The target is DNA polymerase III subunit epsilon from Alphaproteobacteria.

Target sequence: MAREIVLDTETTGFDPLTGDRLVEIACLEIEDFIPTGRHFHAYIDPCRDMPAEAEKVHGLSTAFLRGKPKFEAPEIVEAFLDFVADAPIVAHNAAFDRAFVNYELGLCSRAELPDHRWIDTLALAKQRFPGMHNSLDALCKRFKISLAEREKHGALIDTKLLAAVYLELRGGRERRLELTSSAAVSAVHAATRNSYGARPRPLAPLSSDEERAVHAAFIREVVKSEELWGKFGL

Starting minibinder: SRVYRKIKRIIKRIADNLINFVDNYVEDPKYDEKAEETKEMIRLIADNLLEKLEENKDNPKEKMWIISLRWTSDKIGEQIVDAFD

Structure prediction before any mutation:
């Protein structure tokens, strides 16, 4: 009977605590692992410029996002929370999406979605296919799920692909009961209330020159003469 | 300290996310060796950052660390996109 929400996001970068923001969120409702046809999908103004490397991944430009609601707008945060309700949330590398979603919720003074609500399909895939590539694309190819409709990484198309992958991961998991049991036990869990700790404030934007100067000082004062950083152009 | 723990968490999380980004972005098997080299570089940089954080654990300058971690993660992300595009 289980209603679950397959979730995917797009962001400006890799960690919200360094100033990266959520720019797209998609939620696909599944019931007993089968999509019901209901979904939530939104583009979100991150209130900062989109880095070129992130845009290459998902195709969302600064200009496109400038006209979209901010995460705090009721059509984003209220609609999202109403849609996910109390259901478990399924994501590929769930810690990534959890960090961004909870950061944005914190900026809106909303309770975090605790760790036990999240099901990580990357972890499930690593248990079933140890030592293999377990990206969403690799799993789609392995399970013969078509990627034909996908031109760029978009959150909504990726939730449909992930729902199909999730069904395959659950249907073929007879011998990995402890992973399945662990996911179920985690849902029951002692949610780590420590994740409600400090609610970070966004960093004020710095000019490119200011950022270069701070990083140069970091290299000089902290990294010092480490050959490693120069070797990698950092 | 609270700042120390925050920065440590960011270093680990950025490293994990960059490693997963290589795995997600690199699709052509001819790049498998270069992708593994890139992930090893990410691990080496993360380990160095953790070592330097430990050397500065008493009162790390939070703003300096946060800005440089962003710069570093953005730069590595850019290098991945450019190398494997």
């Amino acid at each position: 009977m289980a209603r679950e929400i397959v979730l995917d996001t797009e962001t400006t970068g890799f960690d919200p605590l360094t100033g990266d923001r959520l720019v797209e969120i998609a939620c696909l409702e599944i019931e007993d692992f089968i999509p019901t046809g209901r979904h939530f999908h939104a583009y979100i103004d991150p209130c900062r410029d989109m880095p070129a490397e992130a845009e290459k991944v998902h195709g969302l430009s600064t200009a496109f996002l400038r006209g979209k609601p901010k995460f705090e707008a009721p059509e984003i945060v209220e609609a999202f929370l109403d849609f996910v309700a109390d259901a478990p949330i399924v994501a590929h590398n769930a810690a990534f999406d959890r960090a961004f979603v909870n950061y944005e919720l914190g900026l809106c003074s909303r309770a975090e979605l605790p760790d036990h609500r999240w099901i990580d399909t990357l972890a499930l895939a690593k248990q079933r296919f140890p030592g293999m590539h377990n990206s969403l694309d690799a799993l789609c190819k392995r399970f013969k799920i078509s990627l034909a409709e996908r031109e760029k990484h978009g959150a909504l198309i990726d939730t449909k692909l992930l729902a199909a992958v999730y069904l395959e991961l659950r249907g073929g998991r007879e011998r990995r009961l402890e992973l399945t049991s662990s996911a179920a036990v985690s849902a029951v869990h002692a949610a780590t209330r420590n994740s409600y700790g400090a609610r970070p404030r966004p960093l004020a934007p710095l000019s490119s020159d200011e950022e270069r100067a701070v990083h140069a000082a970091f290299i000089r004062e902290v990294v010092k003469s480490e050959e490693l950083w120069g070797k990698f152009g950092l | 300290s609270r700042v120390y723990r925050k920065i440590k968490r960011i270093i680990k999380r950025i490293a994990d996310n960059l490693i997963n980004f290589v795995d997600n972005y690199v699709e052509d098997p001819k790049y498998d060796e270069k992708a593994e080299e890139t992930k090893e570089m990410i691990r080496l940089i993360a380990d160095n950052l953790l070592e330097k954080l430990e050397e500065n654990k008493d009162n790390p300058k939070e703003k300096m660390w946060i800005i440089s971690l962003r710069w570093t993660s953005d730069k590595i992300g850019e290098q991945i996109v450019d190398a494997f595009d």

Every structure and every effect on binding described here comes from computation, not from an experiment.

What happens with N17V+Q79F? The binder's Asn17 hydrogen-bonds to the backbone of target Phe14 and rests against Phe14 and Phe96, while its Gln79 bonds to the backbone of target Phe232. The pair is predicted to weaken binding greatly, leaving no reliable complex, so the starting design remains the parent. Neither new side chain can form those hydrogen bonds, and either loss could matter.

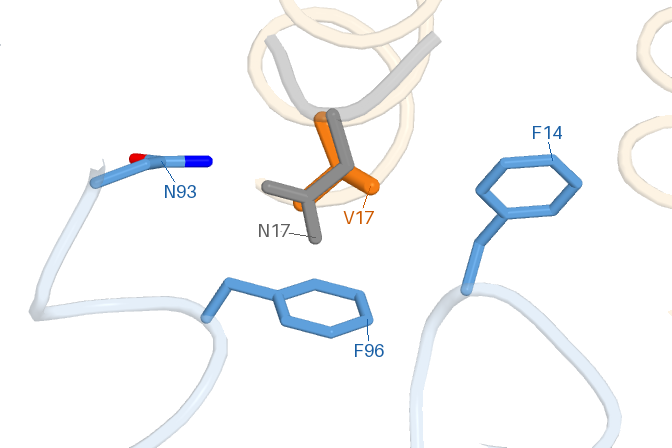
N17V beside target Phe14, Asn93 and Phe96, with the old side chain gray, the new one orange and target residues blue. Throughout, dashed lines are the polar contacts of just the one model drawn; the description keeps to bonds found in a majority of the models.

How about D23S+I67W? Binder Asp23 only grazes target His133 and Ser135, whereas binder Ile67, on helix 3, sits against target Glu211 and Val214. This candidate is predicted to be very harmful and is dropped. Its placement is uncertain, but tryptophan may be too bulky for the isoleucine's space.

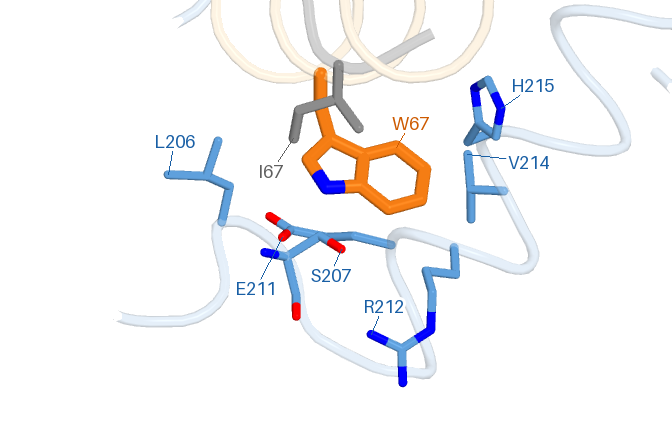
I67W among target Leu206, Glu211, Val214 and His215.

What do you expect from W71F+G77F? On the binder's helix 3, Trp71 leans on target His215, and Gly77 hardly reaches target Phe14. The mutations are predicted to improve binding, and this candidate becomes the parent. Phe71 now meets target Glu211, Arg212 and His215, and Phe77 nestles among target Phe14, Glu53, Ala54 and Val57. Filling the space beside the former glycine plausibly helps, though either ring could contribute.

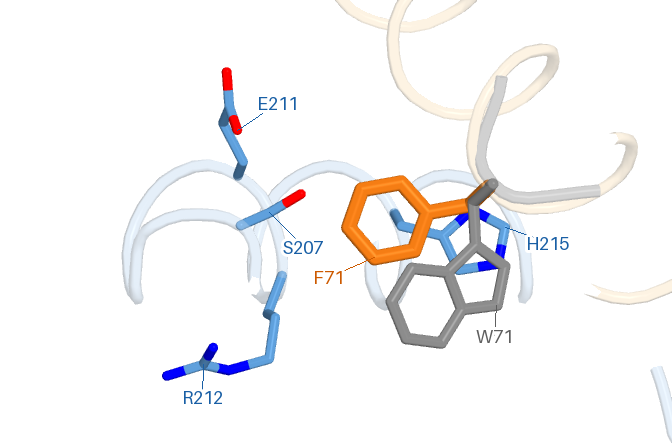
W71F with target Glu211, Arg212 and His215.

Where does R9G+R70V lead? Binder Arg9 brushes target Leu17, and binder Arg70 lies against target Thr18 while forming a salt bridge with Glu211. Predicted binding is severely impaired, and the parent stays. No dependable complex emerges. Losing the bridge may be responsible, as may putting a flexible glycine into helix 1.

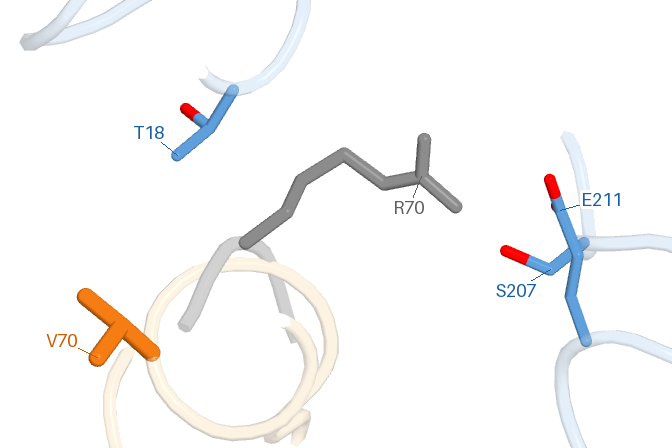
R70V laid onto the parent's pose, near target Thr18, Ser207 and Glu211.

Would I67K+E78V change anything? The binder's Ile67 contacts target Glu211 and Val214, and its Glu78 skims target Glu53. Together the mutations are predicted to weaken binding sharply, and neither is kept. There is no trustworthy structure to inspect, but a second setback involving Ile67 suggests that its site prefers a compact hydrophobic group, despite the nearby acid.

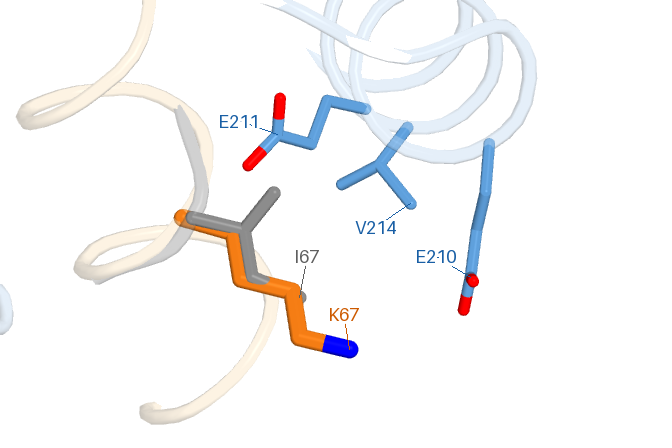
I67K facing target Glu210, Glu211 and Val214.

And F21D+E78K? Binder Phe21, on helix 1, covers target Phe14 and Val57, while binder Glu78 has only its faint contact with target Glu53. The candidate is predicted to be highly harmful, so the parent stands. Although the binder finds no convincing position, a likely cost is placing a charged aspartate against a hydrophobic patch.

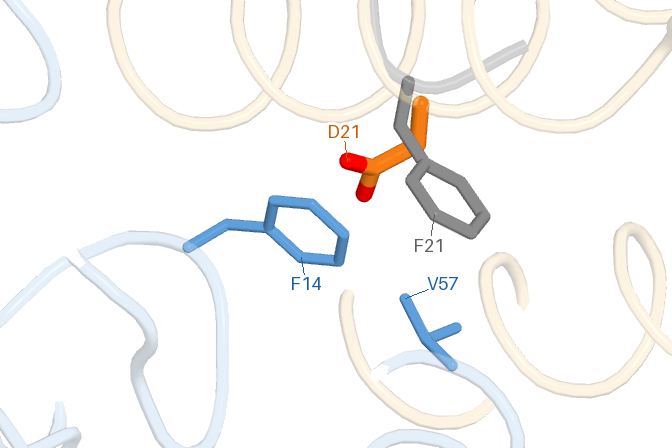
F21D laid onto the parent's pose, with target Phe14 and Val57.

What follows from F77I+D82L? The binder's Phe77 lies among target Phe14, Glu53, Ala54 and Val57, and its Asp82 makes a salt bridge with target Lys56. The pair is predicted to impair binding greatly and is discarded. The modelled arrangement is unreliable. Isoleucine may fill the ring's space poorly, and leucine cannot keep the bridge, but these costs cannot be separated.

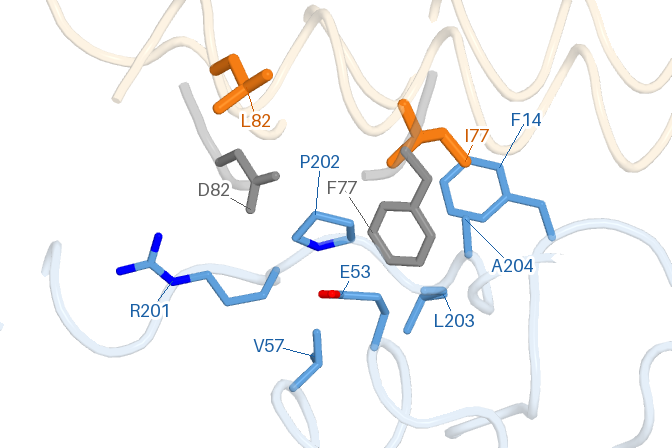
F77I+D82L with target residues including Phe14, Glu53 and Val57.

How does K63E+E78K fare? On the binder's helix 3, Lys63 has no lasting target contact, and Glu78 just reaches target Glu53. This combination is predicted to strengthen binding and becomes the parent. Glu63 and Lys78 make no more contact than their predecessors, although binder Lys75 gains a hydrogen bond to the backbone of target Gly233. The contacts explain little, but relief of repulsion near target Glu53 is possible. Since E78K is tolerated here, F21D probably caused the earlier loss.

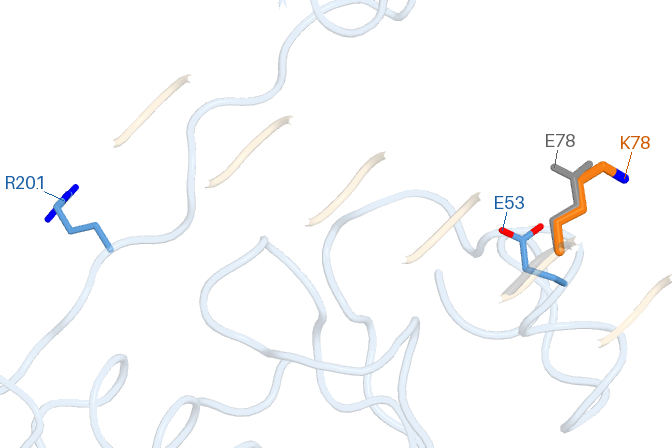
E78K near target Glu53 and Arg201.

What would R9W+I10H do on helix 1? Binder Ile10 rests on target Leu17, which binder Arg9 merely grazes. Binding is predicted to weaken markedly, and the parent is retained. Yet Trp9 reaches target Tyr196, and His10 keeps the Leu17 contact while hydrogen-bonding to target Asp15. Binder Lys75 loses its backbone bond, but the contacts do not readily explain so large a drop.

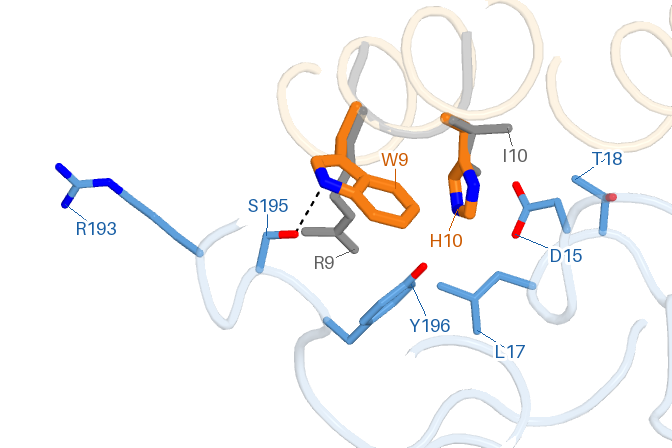
R9W+I10H with target Asp15, Leu17 and Tyr196.

What is your guess for S73I+D85A? Binder Ser73 lightly touches target Phe14, as the binder's terminal Asp85 does target Lys56. The candidate is predicted to be harmful and is set aside. Ile73 adds no real packing, and Ala85 loses touch with the target. Elsewhere, binder Lys61 loses its salt bridge to target Glu221, and binder Arg70 its bond to the backbone of target Thr18, so a shift in seating may be the cost.

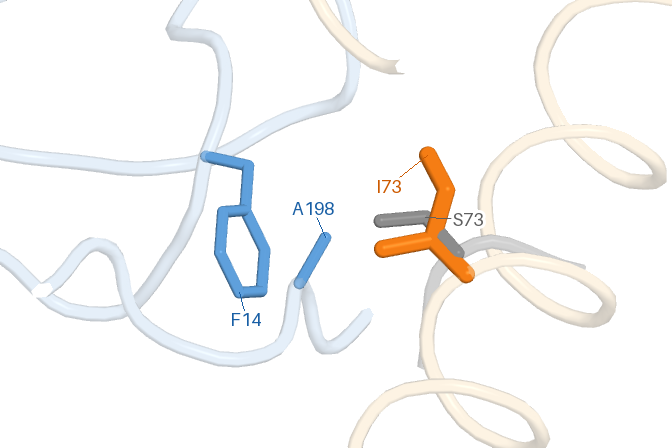
S73I near target Phe14 and Ala198.

What about S73K+D74R? Binder Ser73 sits at the edge of target Phe14, and its neighbour Asp74 lies close to the like-charged target Glu53. These mutations are predicted to be helpful, and both pass into the parent. Lys73 forms a salt bridge with target Asp20 and hydrogen-bonds to Thr18 and the backbones of Asp15 and Thr18. Arg74 lies against target Pro51 and pairs with Glu53, though it also approaches target Arg48. Matching an acidic surface with positive charges probably outweighs that repulsion.

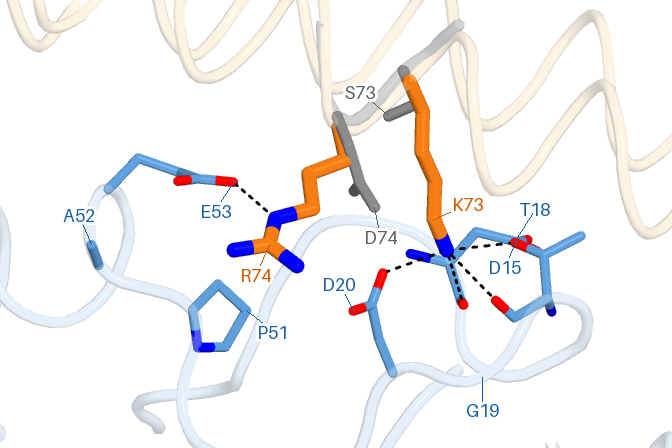
S73K+D74R with target Asp15, Thr18, Asp20, Pro51 and Glu53.

How will E27V+N48D turn out? Glu27, in a binder loop, hydrogen-bonds to target Ser135 near the like-charged Asp137. Binder Asn48, on helix 2, touches target Leu228 and bonds to Trp229. The pair is predicted to be harmless but no better, so the parent stays. Asp48 preserves both contacts, while Val27 gives up a hydrogen bond and a repulsion, which may cancel.

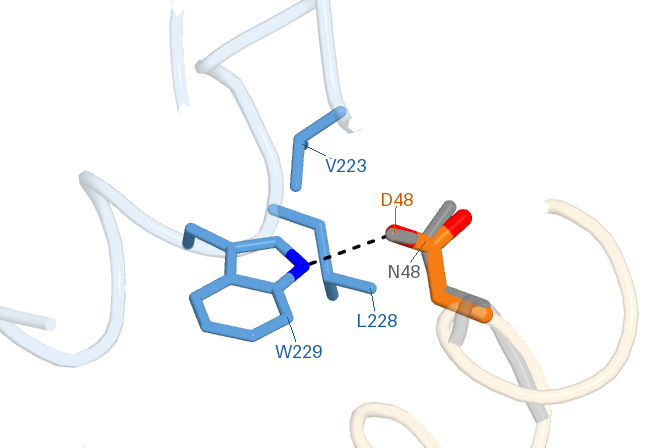
N48D beside target Val223, Leu228 and Trp229.

What comes of L49W+Q79W? Binder Leu49 presses against target Phe218 and Trp229, and binder Gln79 bonds to the backbone of target Phe232. Predicted binding is essentially unchanged, and neither mutation is adopted. Neither tryptophan holds a steady target contact. The original contacts may therefore be dispensable, which points suspicion at N17V in the first candidate.

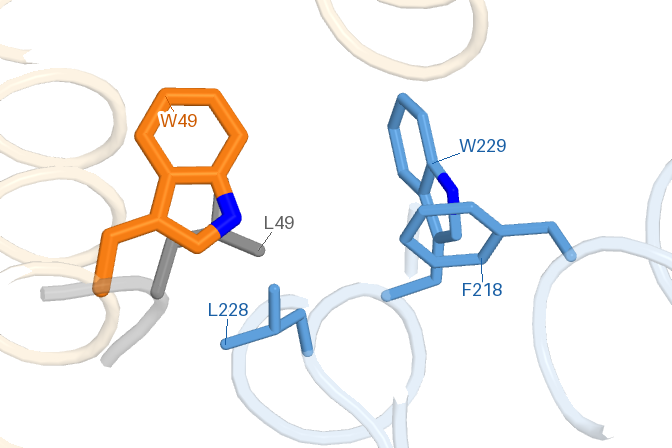
L49W with target Phe218, Leu228 and Trp229.

How would you judge I45M+R70M? The binder's Ile45 fits among target Leu228, Trp229, Phe232 and Leu234, and its Arg70 touches target Thr18 and pairs with Glu211. The change is predicted to impair binding severely and is not kept. No credible complex results. Both candidates that remove Arg70 fare badly, suggesting that its charge matters, although each carries another mutation.

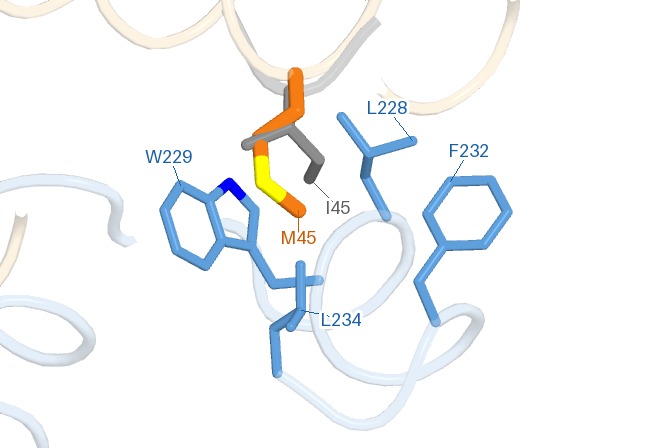
I45M laid onto the parent's pose, among target Leu228, Trp229, Phe232 and Leu234.

What does R9M+L69Y bring? Binder Arg9 now has no persistent target contact, and binder Leu69 only brushes target Thr18. This candidate is predicted to be very harmful, leaving the parent in place. Met9 scarcely reaches target Leu17, and Tyr69 finds no steady partner. Binder Lys61, Lys73 and Lys75 each lose an interaction, so the larger tyrosine may disturb helix 3 indirectly.

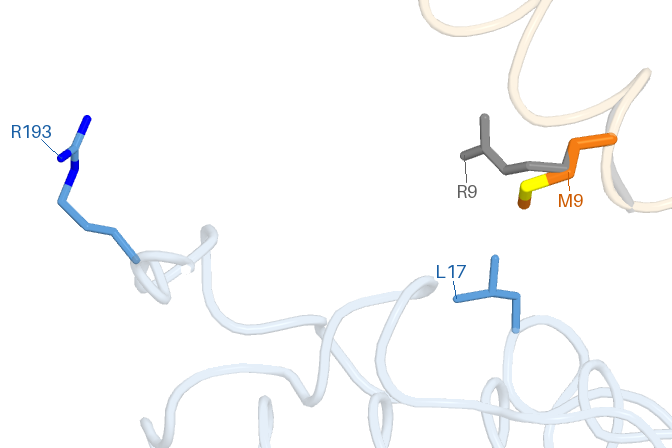
R9M near target Leu17 and Arg193.

The best design carries K63E+W71F+S73K+D74R+G77F+E78K and is predicted to bind far better than the start: SRVYRKIKRIIKRIADNLINFVDNYVEDPKYDEKAEETKEMIRLIADNLLEKLEENKDNPKEEMWIISLRFTKRKIFKQIVDAFD

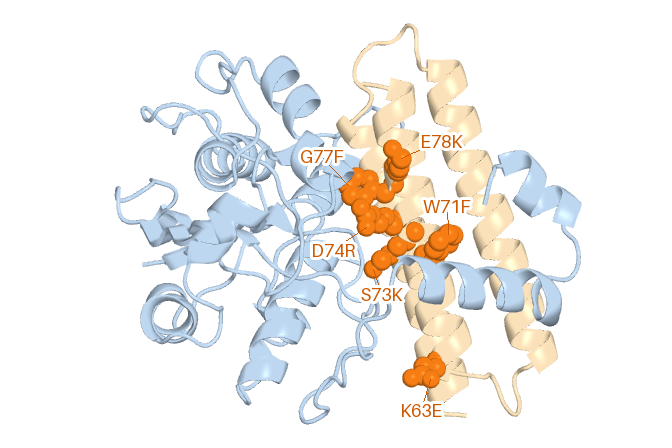
The whole final complex, with the target pale blue, the binder pale orange and side chains that differ from the start as orange spheres.

So what does this target want? The predictions favor aromatic rings at binder positions 21 and 77 over target Phe14 and Val57, with binder Asn17 bonding to the adjacent backbone. They favor positive side chains at binder positions 70, 73 and 74, facing target Glu211, Asp20 and Glu53 respectively. Along the target helix bearing Val214 and His215, they favor a compact hydrophobic residue at binder position 67 and accommodate phenylalanine at 71, while binder Ile45 meets the hydrophobic cluster around target Trp229.

They disfavor charge at binder position 21, bulk or charge at 67, and removal of Asn17, Arg70 or Phe77. Binder Arg9 also deserves caution: it makes little contact, yet every candidate replacing it is predicted to bind much more weakly. Because the mutations all come in pairs, each preference at a single position remains an inference.